# Designing a minibinder for an Ancylostoma PDZ domain

The target is a PDZ/DHR/GLGF domain protein from the hookworm Ancylostoma; the sequence may cover just one domain.

Target sequence: MSYETISVRMNRSDPSIRWGFTLRQQGNRIVVATVDRDSLSDKAGMKSGDEVDTVCGRNAVNMSVNEANSIVDSSYQEVHFNLRRWALSQLFRAETN

The site includes an exposed strand edge, the loop after it and nearby helices. The 63-residue binder pairs its third strand with that edge and lays its helix alongside.

Starting binder: MEEVEIEVERKPDGMVALIVRRKFNGGNTLETIYRFSEEDYEYVARRILRRLRKNAVVRFRVV

Structure prediction before any mutation:
């Protein structure tokens, strides 16, 4: 099984603009749970199931989802994620065969 | 209206970084960097570029 590394940086002009993602705990890792259609997160290419390696420069392995949400909530205008996406070859390569 | 800048970095080890920067009216901006092996380049780039072409001014640069 292989993975792709994806770095996402989003800047919003106003804190009332929602990023459009939610996070969930999966063992000792954080994963992207949902991505709202047409949100900044969707347009940035975030996908449900992406594993979060860092949140705003901080290592997310063994981080609680509550801490990750706190970091995001305190990051008024900018968030930055390093993500890991598994089975990318099935998603981006040609269809079957 | 949206402005899109696309930059491709090819590394000697056969890895590619596809950098997509988007700037929206109102000041929102996005930067996404996809890192993958060169063998996947055609499929990854095609899917990403297809999603961007509808309503974007696109600048393309190879580094």

All structures and effects on binding here are computed predictions, not measurements. Each step is compared with the baseline, the best design so far.

## The binder's strands and helix

Step 1. Binder Asn28, on the third strand, hydrogen-bonds to target Ser13 and rests against Leu40. Would Asn28Asp tighten or loosen the grip on the target?

Result: Neither, the prediction suggests. Aspartate, similar in shape, keeps these contacts.

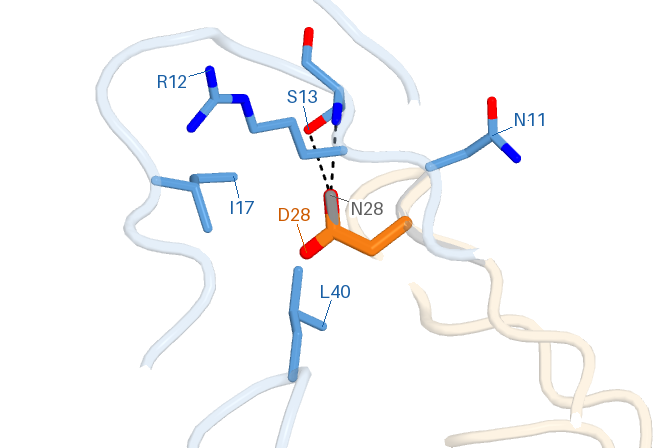
Asn28Asp, with the old side chain gray, the new one orange, and target residues including Ser13 and Leu40 blue. Here and below, any dashes link polar atoms that lie close in one sampled model; the description keeps to bonds found in a majority of the models.

Step 2. Binder Arg22, on the second strand, hydrogen-bonds to the backbone of target Lys43. Does binding get worse or better with Arg22Ala?

Result: Most likely neither, as modelled. That bond disappears, along with two side-chain contacts to target Ser7, so all three seem dispensable.

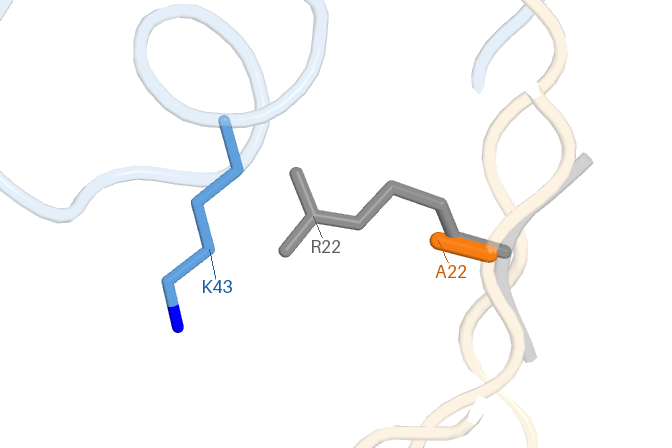
Arg22Ala beside target Lys43.

Step 3. Binder Arg51, in the helix, sits near the like-charged target Lys47. Verdict on Arg51Lys?

Result: Predicted neutral. Lysine is also positive, so any repulsion presumably remains.

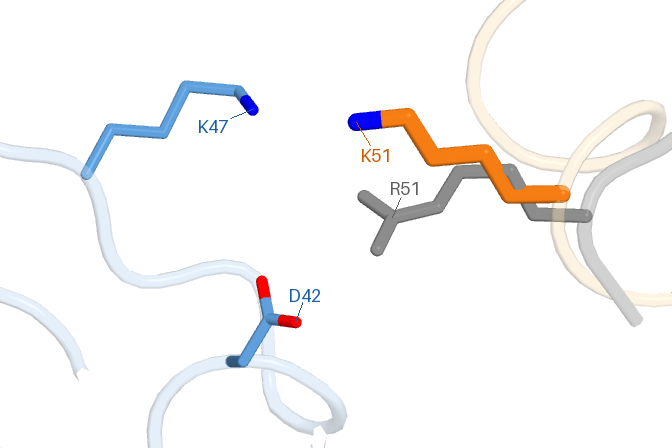
Arg51Lys with target Asp42 and Lys47.

Step 4. Binder Tyr43, also helical, leans on target Phe92 and Arg93. Would Tyr43Met strengthen or weaken the hold?

Result: Neither is expected. Methionine meets target Leu91 instead, perhaps trading one nonpolar contact for another, while binder Arg47 nears the like-charged target Arg85.

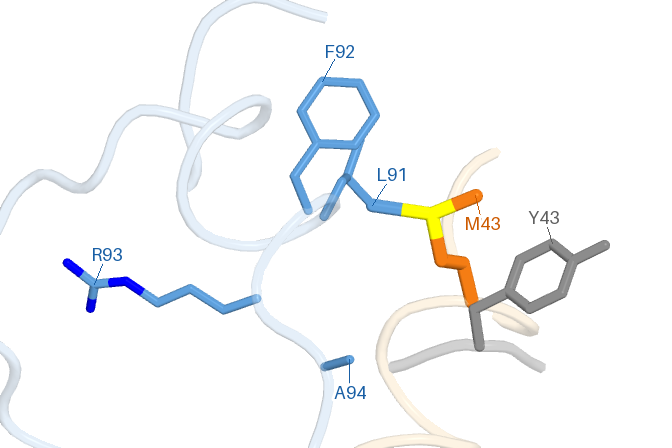
Tyr43Met with target Leu91, Phe92 and Arg93.

Step 5. Binder Arg35, on the third strand, pairs with the backbone of target Thr5 and hydrogen-bonds to Ser7. Is binding worse or better with Arg35Met?

Result: Predicted binding holds steady. The Ser7 bond goes, but the backbone pairing, which probably matters more, survives.

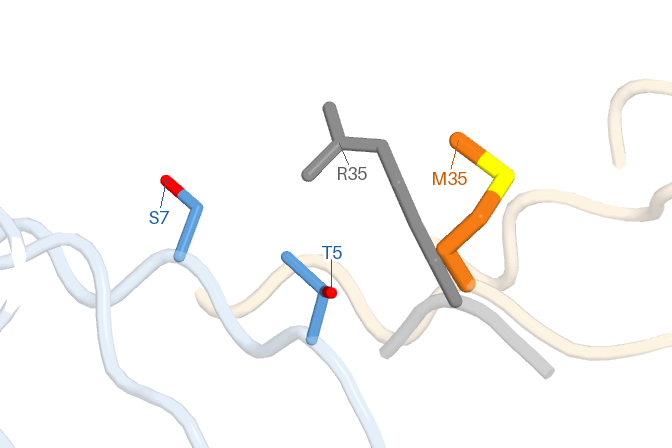
Arg35Met with target Thr5 and Ser7.

Step 6. Binder Tyr34 lies against target Ile6, while Glu39 in the helix has no lasting partner. Verdict on Tyr34Phe/Glu39Asp?

Result: Computed to be neutral. Phenylalanine still covers Ile6, suggesting the hydroxyl is unnecessary, and Asp39 finds no partner either.

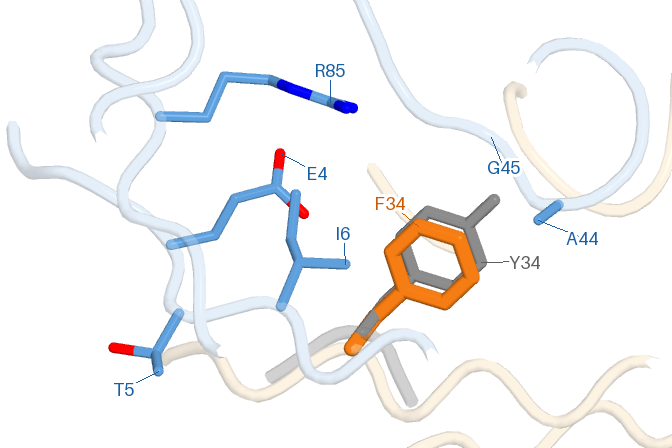
Tyr34Phe with target residues including Ile6, Ala44 and Arg85.

Step 7. Binder Asn28 touches target Ser13 and Leu40, and Arg51 lies near target Lys47. Would Asn28Asp/Arg51Ser tighten or loosen the grip?

Result: Neither, in the model. Asp28 keeps its contacts, and Ser51 removes the like-charge pairing. Binder Arg47 gains a salt bridge to target Glu4 but nears Arg85, and Arg35 releases Ser7; these shifts may cancel.

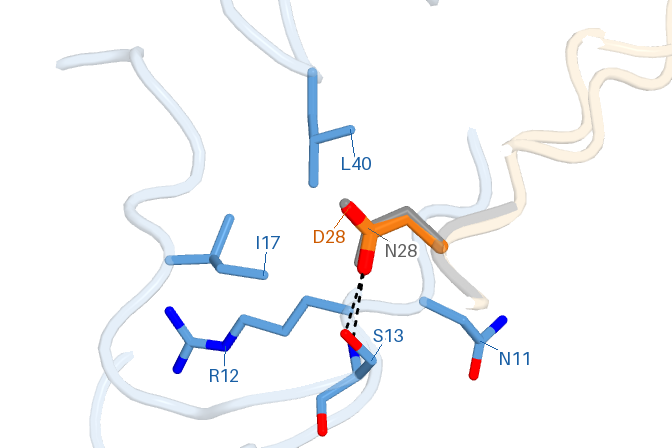
Asn28Asp with target residues including Ser13 and Leu40.

Step 8. Binder Leu30, on the third strand, nestles among target Met10, Leu40, Lys43 and Ala44. Does binding get worse or better with Leu30Trp?

Result: Worse, by prediction. Tryptophan reaches the same residues, but binder Arg22 and Phe24 lose target Lys43, and Gly26 loses Ser13. New contacts with target Val8, Arg12 and Lys43 do not compensate. The large ring probably overfills the pocket and displaces its neighbors.

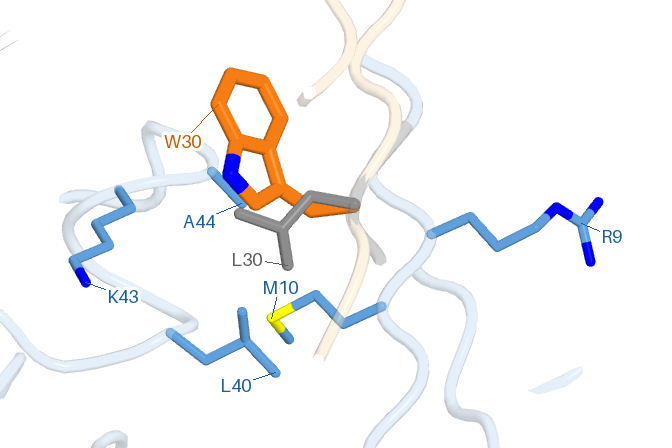
Leu30Trp among target Met10, Leu40, Lys43 and Ala44.

## The helix end and the paired strand

Step 9. Binder Ala56, in the loop after the helix, makes no lasting target contact. Verdict on Ala56Gly?

Result: Strongly beneficial in the prediction, and this becomes the baseline. Glycine has no partner either, and binder Arg35 loses its bond to target Ser7, so contacts do not explain the gain. Glycine allows backbone angles that alanine disfavors, which may help the helix end settle.

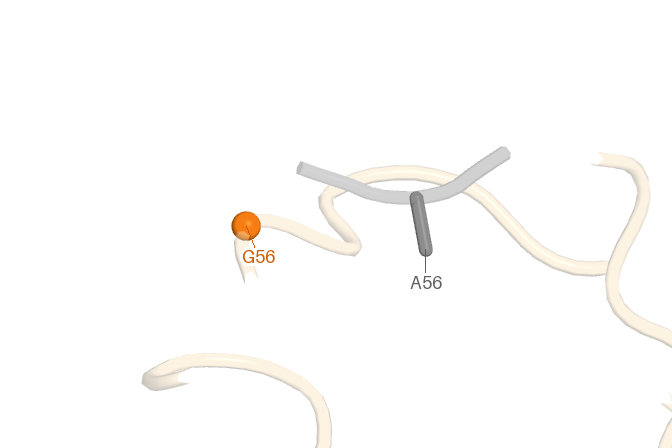
Ala56Gly, with the old binder laid onto the new pose and no target residue near enough to draw.

Step 10. Binder Asn28 still contacts target Ser13 and Leu40. Would Asn28Ser firm up or relax the grip?

Result: Neither is predicted. Serine keeps the Ser13 bonds but leaves Leu40, which binder Phe24 now touches, perhaps compensating. Binder Glu39 also gains a salt bridge to target Arg93.

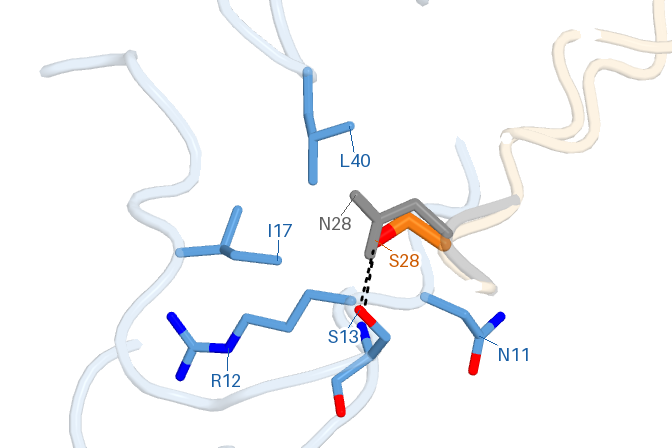
Asn28Ser with target residues including Ser13 and Leu40.

Step 11. Binder Asn55, at the helix end, only grazes target Lys43. Is binding worse or better with Asn55Ile?

Result: Worse, as computed. Isoleucine makes no lasting contact. So light a touch hardly explains the decline; the branched side chain may fit poorly where the helix ends.

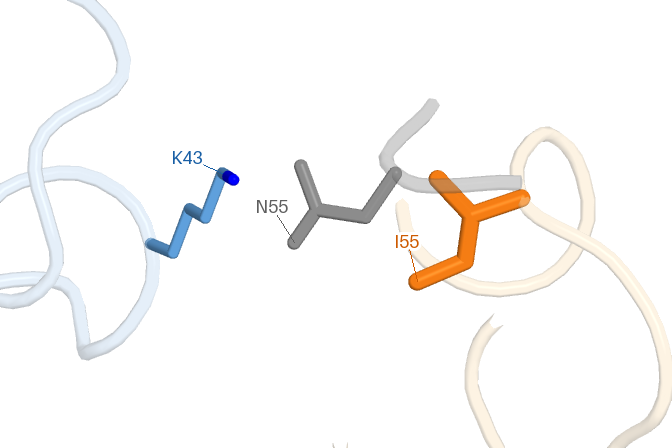
Asn55Ile near target Lys43.

Step 12. Binder Thr32, midway along the paired strand, hydrogen-bonds to the backbone of target Ala44. Verdict on Thr32Asn?

Result: Predicted to be severely detrimental. Asparagine keeps the bond and even presses against Ala44, so contacts give no clear reason. Threonine favors strands much more than asparagine does and may hold this segment in shape.

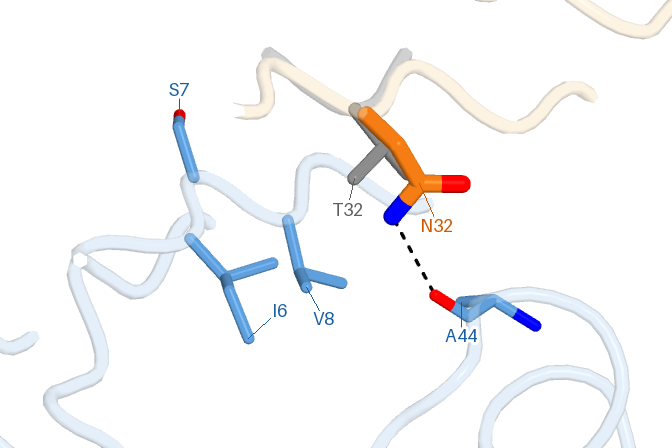
Thr32Asn with target Ile6, Ser7, Val8 and Ala44.

Step 13. Binder Asn28 meets target Ser13 and Leu40, while Lys54 in the helix has no lasting partner. Would Asn28Ser/Lys54Arg tighten or loosen the grip?

Result: Tighten it, the model predicts, and both substitutions join the baseline. Ser28 retains only the Ser13 bonds. Arg54 forms a salt bridge with target Asp42, despite nearing the like-charged Arg37. Binder Asn55 also bonds to Asp42, and Glu39 and Asp40 pair with target Arg93. Since Asn28Ser alone is neutral in step 10, Lys54Arg probably supplies the gain, its broad charged tip suiting a carboxylate.

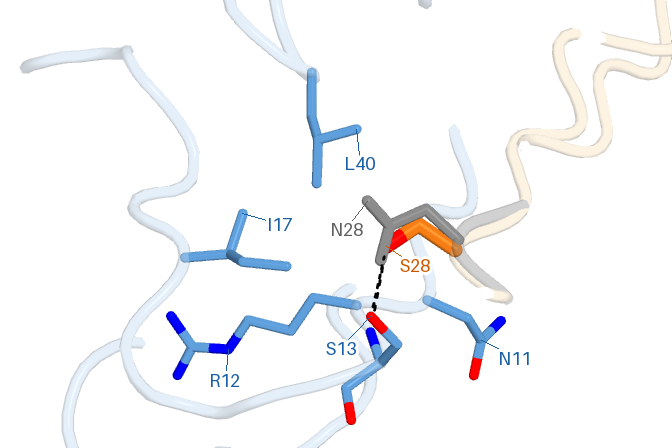
Asn28Ser with target Asn11, Arg12, Ser13, Ile17 and Leu40.

## Around the target's Ser13 loop and Lys43 helix

Step 14. Binder Ser28 hydrogen-bonds to target Ser13. Does binding get worse or better with Ser28Asp?

Result: Most likely neither, by computation. Aspartate keeps those bonds and reaches target Leu40. Both salt bridges to target Arg93 vanish, as does the bond from binder Asn55 to target Asp42, apparently at little cost.

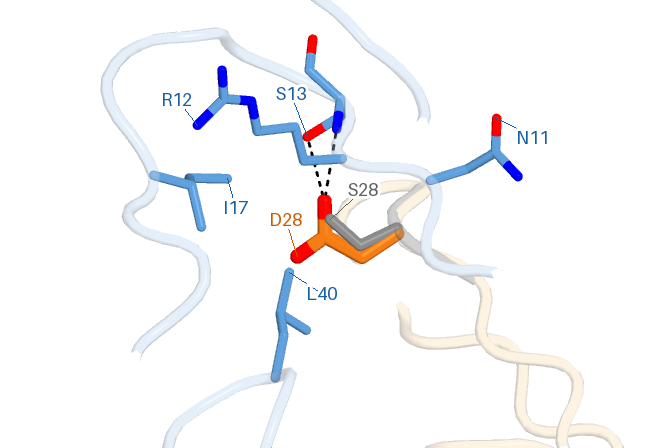
Ser28Asp with target residues including Ser13 and Leu40.

Step 15. Binder Asn55 now hydrogen-bonds to target Asp42 and rests on Lys43. Verdict on Asn55Ile in this setting?

Result: Sharply detrimental, as modelled. Isoleucine loses both contacts, binder Arg51 leaves target Gly45, and the Arg93 bridges go, though binder Arg35 regains Ser7. Step 14 sheds the Asp42 bond and those bridges harmlessly, so a poor fit at the helix end is the likelier cause, consistent with step 11.

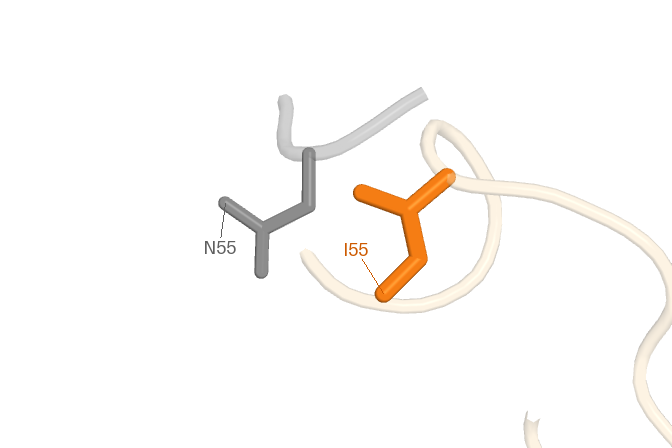
Asn55Ile, with the old binder laid onto the new pose and no target residue close enough to show.

Step 16. Binder Asn25, in the loop before the third strand, has no lasting target contact. Would Asn25Val strengthen or weaken the hold?

Result: Neither is expected. Valine also stays clear of the target, and the Arg93 bridges again drop out without evident penalty.

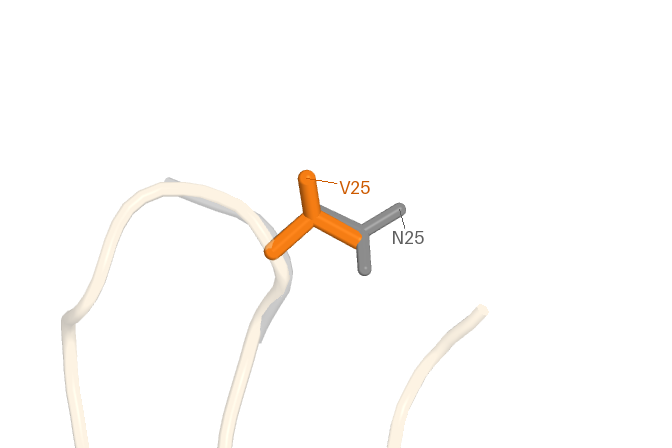
Asn25Val, with no target residue near enough to draw.

## The whole interface

The best design comes from step 13 and carries Asn28Ser/Lys54Arg/Ala56Gly. Its interface is confidently modelled, and its predicted binding is far better than the starting binder's.

Final binder: MEEVEIEVERKPDGMVALIVRRKFNGGSTLETIYRFSEEDYEYVARRILRRLRRNGVVRFRVV

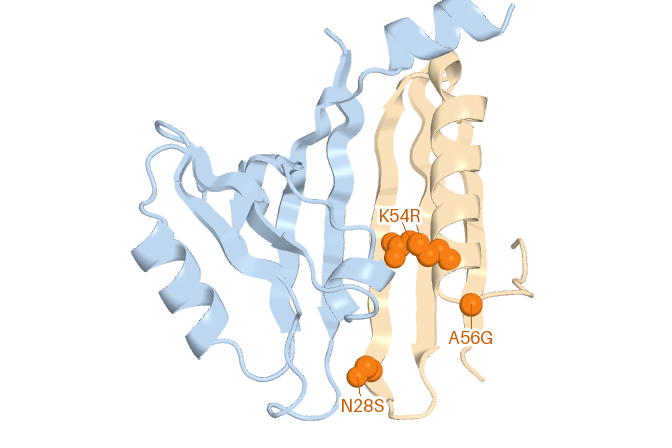
The final complex, with the target pale blue, the binder pale orange and the side chains that differ from the start as orange spheres.

The predictions favor a binder strand whose residues 29, 31, 33 and 35 pair backbone to backbone with target Asn11, Arg9, Ser7 and Thr5. Between them, they favor leucine at 30 for the pocket around target Met10, threonine at 32 by Ala44, and an aromatic ring at 34 over Ile6. Binder position 28 accepts asparagine, aspartate or serine, all able to hydrogen-bond with target Ser13.

At the binder's helix end, the models prefer arginine at 54 facing target Asp42, asparagine at 55 beside Lys43, and glycine at 56. Binder positions 22, 25, 35, 43 and 51 tolerate the substitutions tried, and salt bridges to target Arg93 appear optional. The predictions argue against tryptophan's bulk at 30, asparagine at 32 and isoleucine at 55.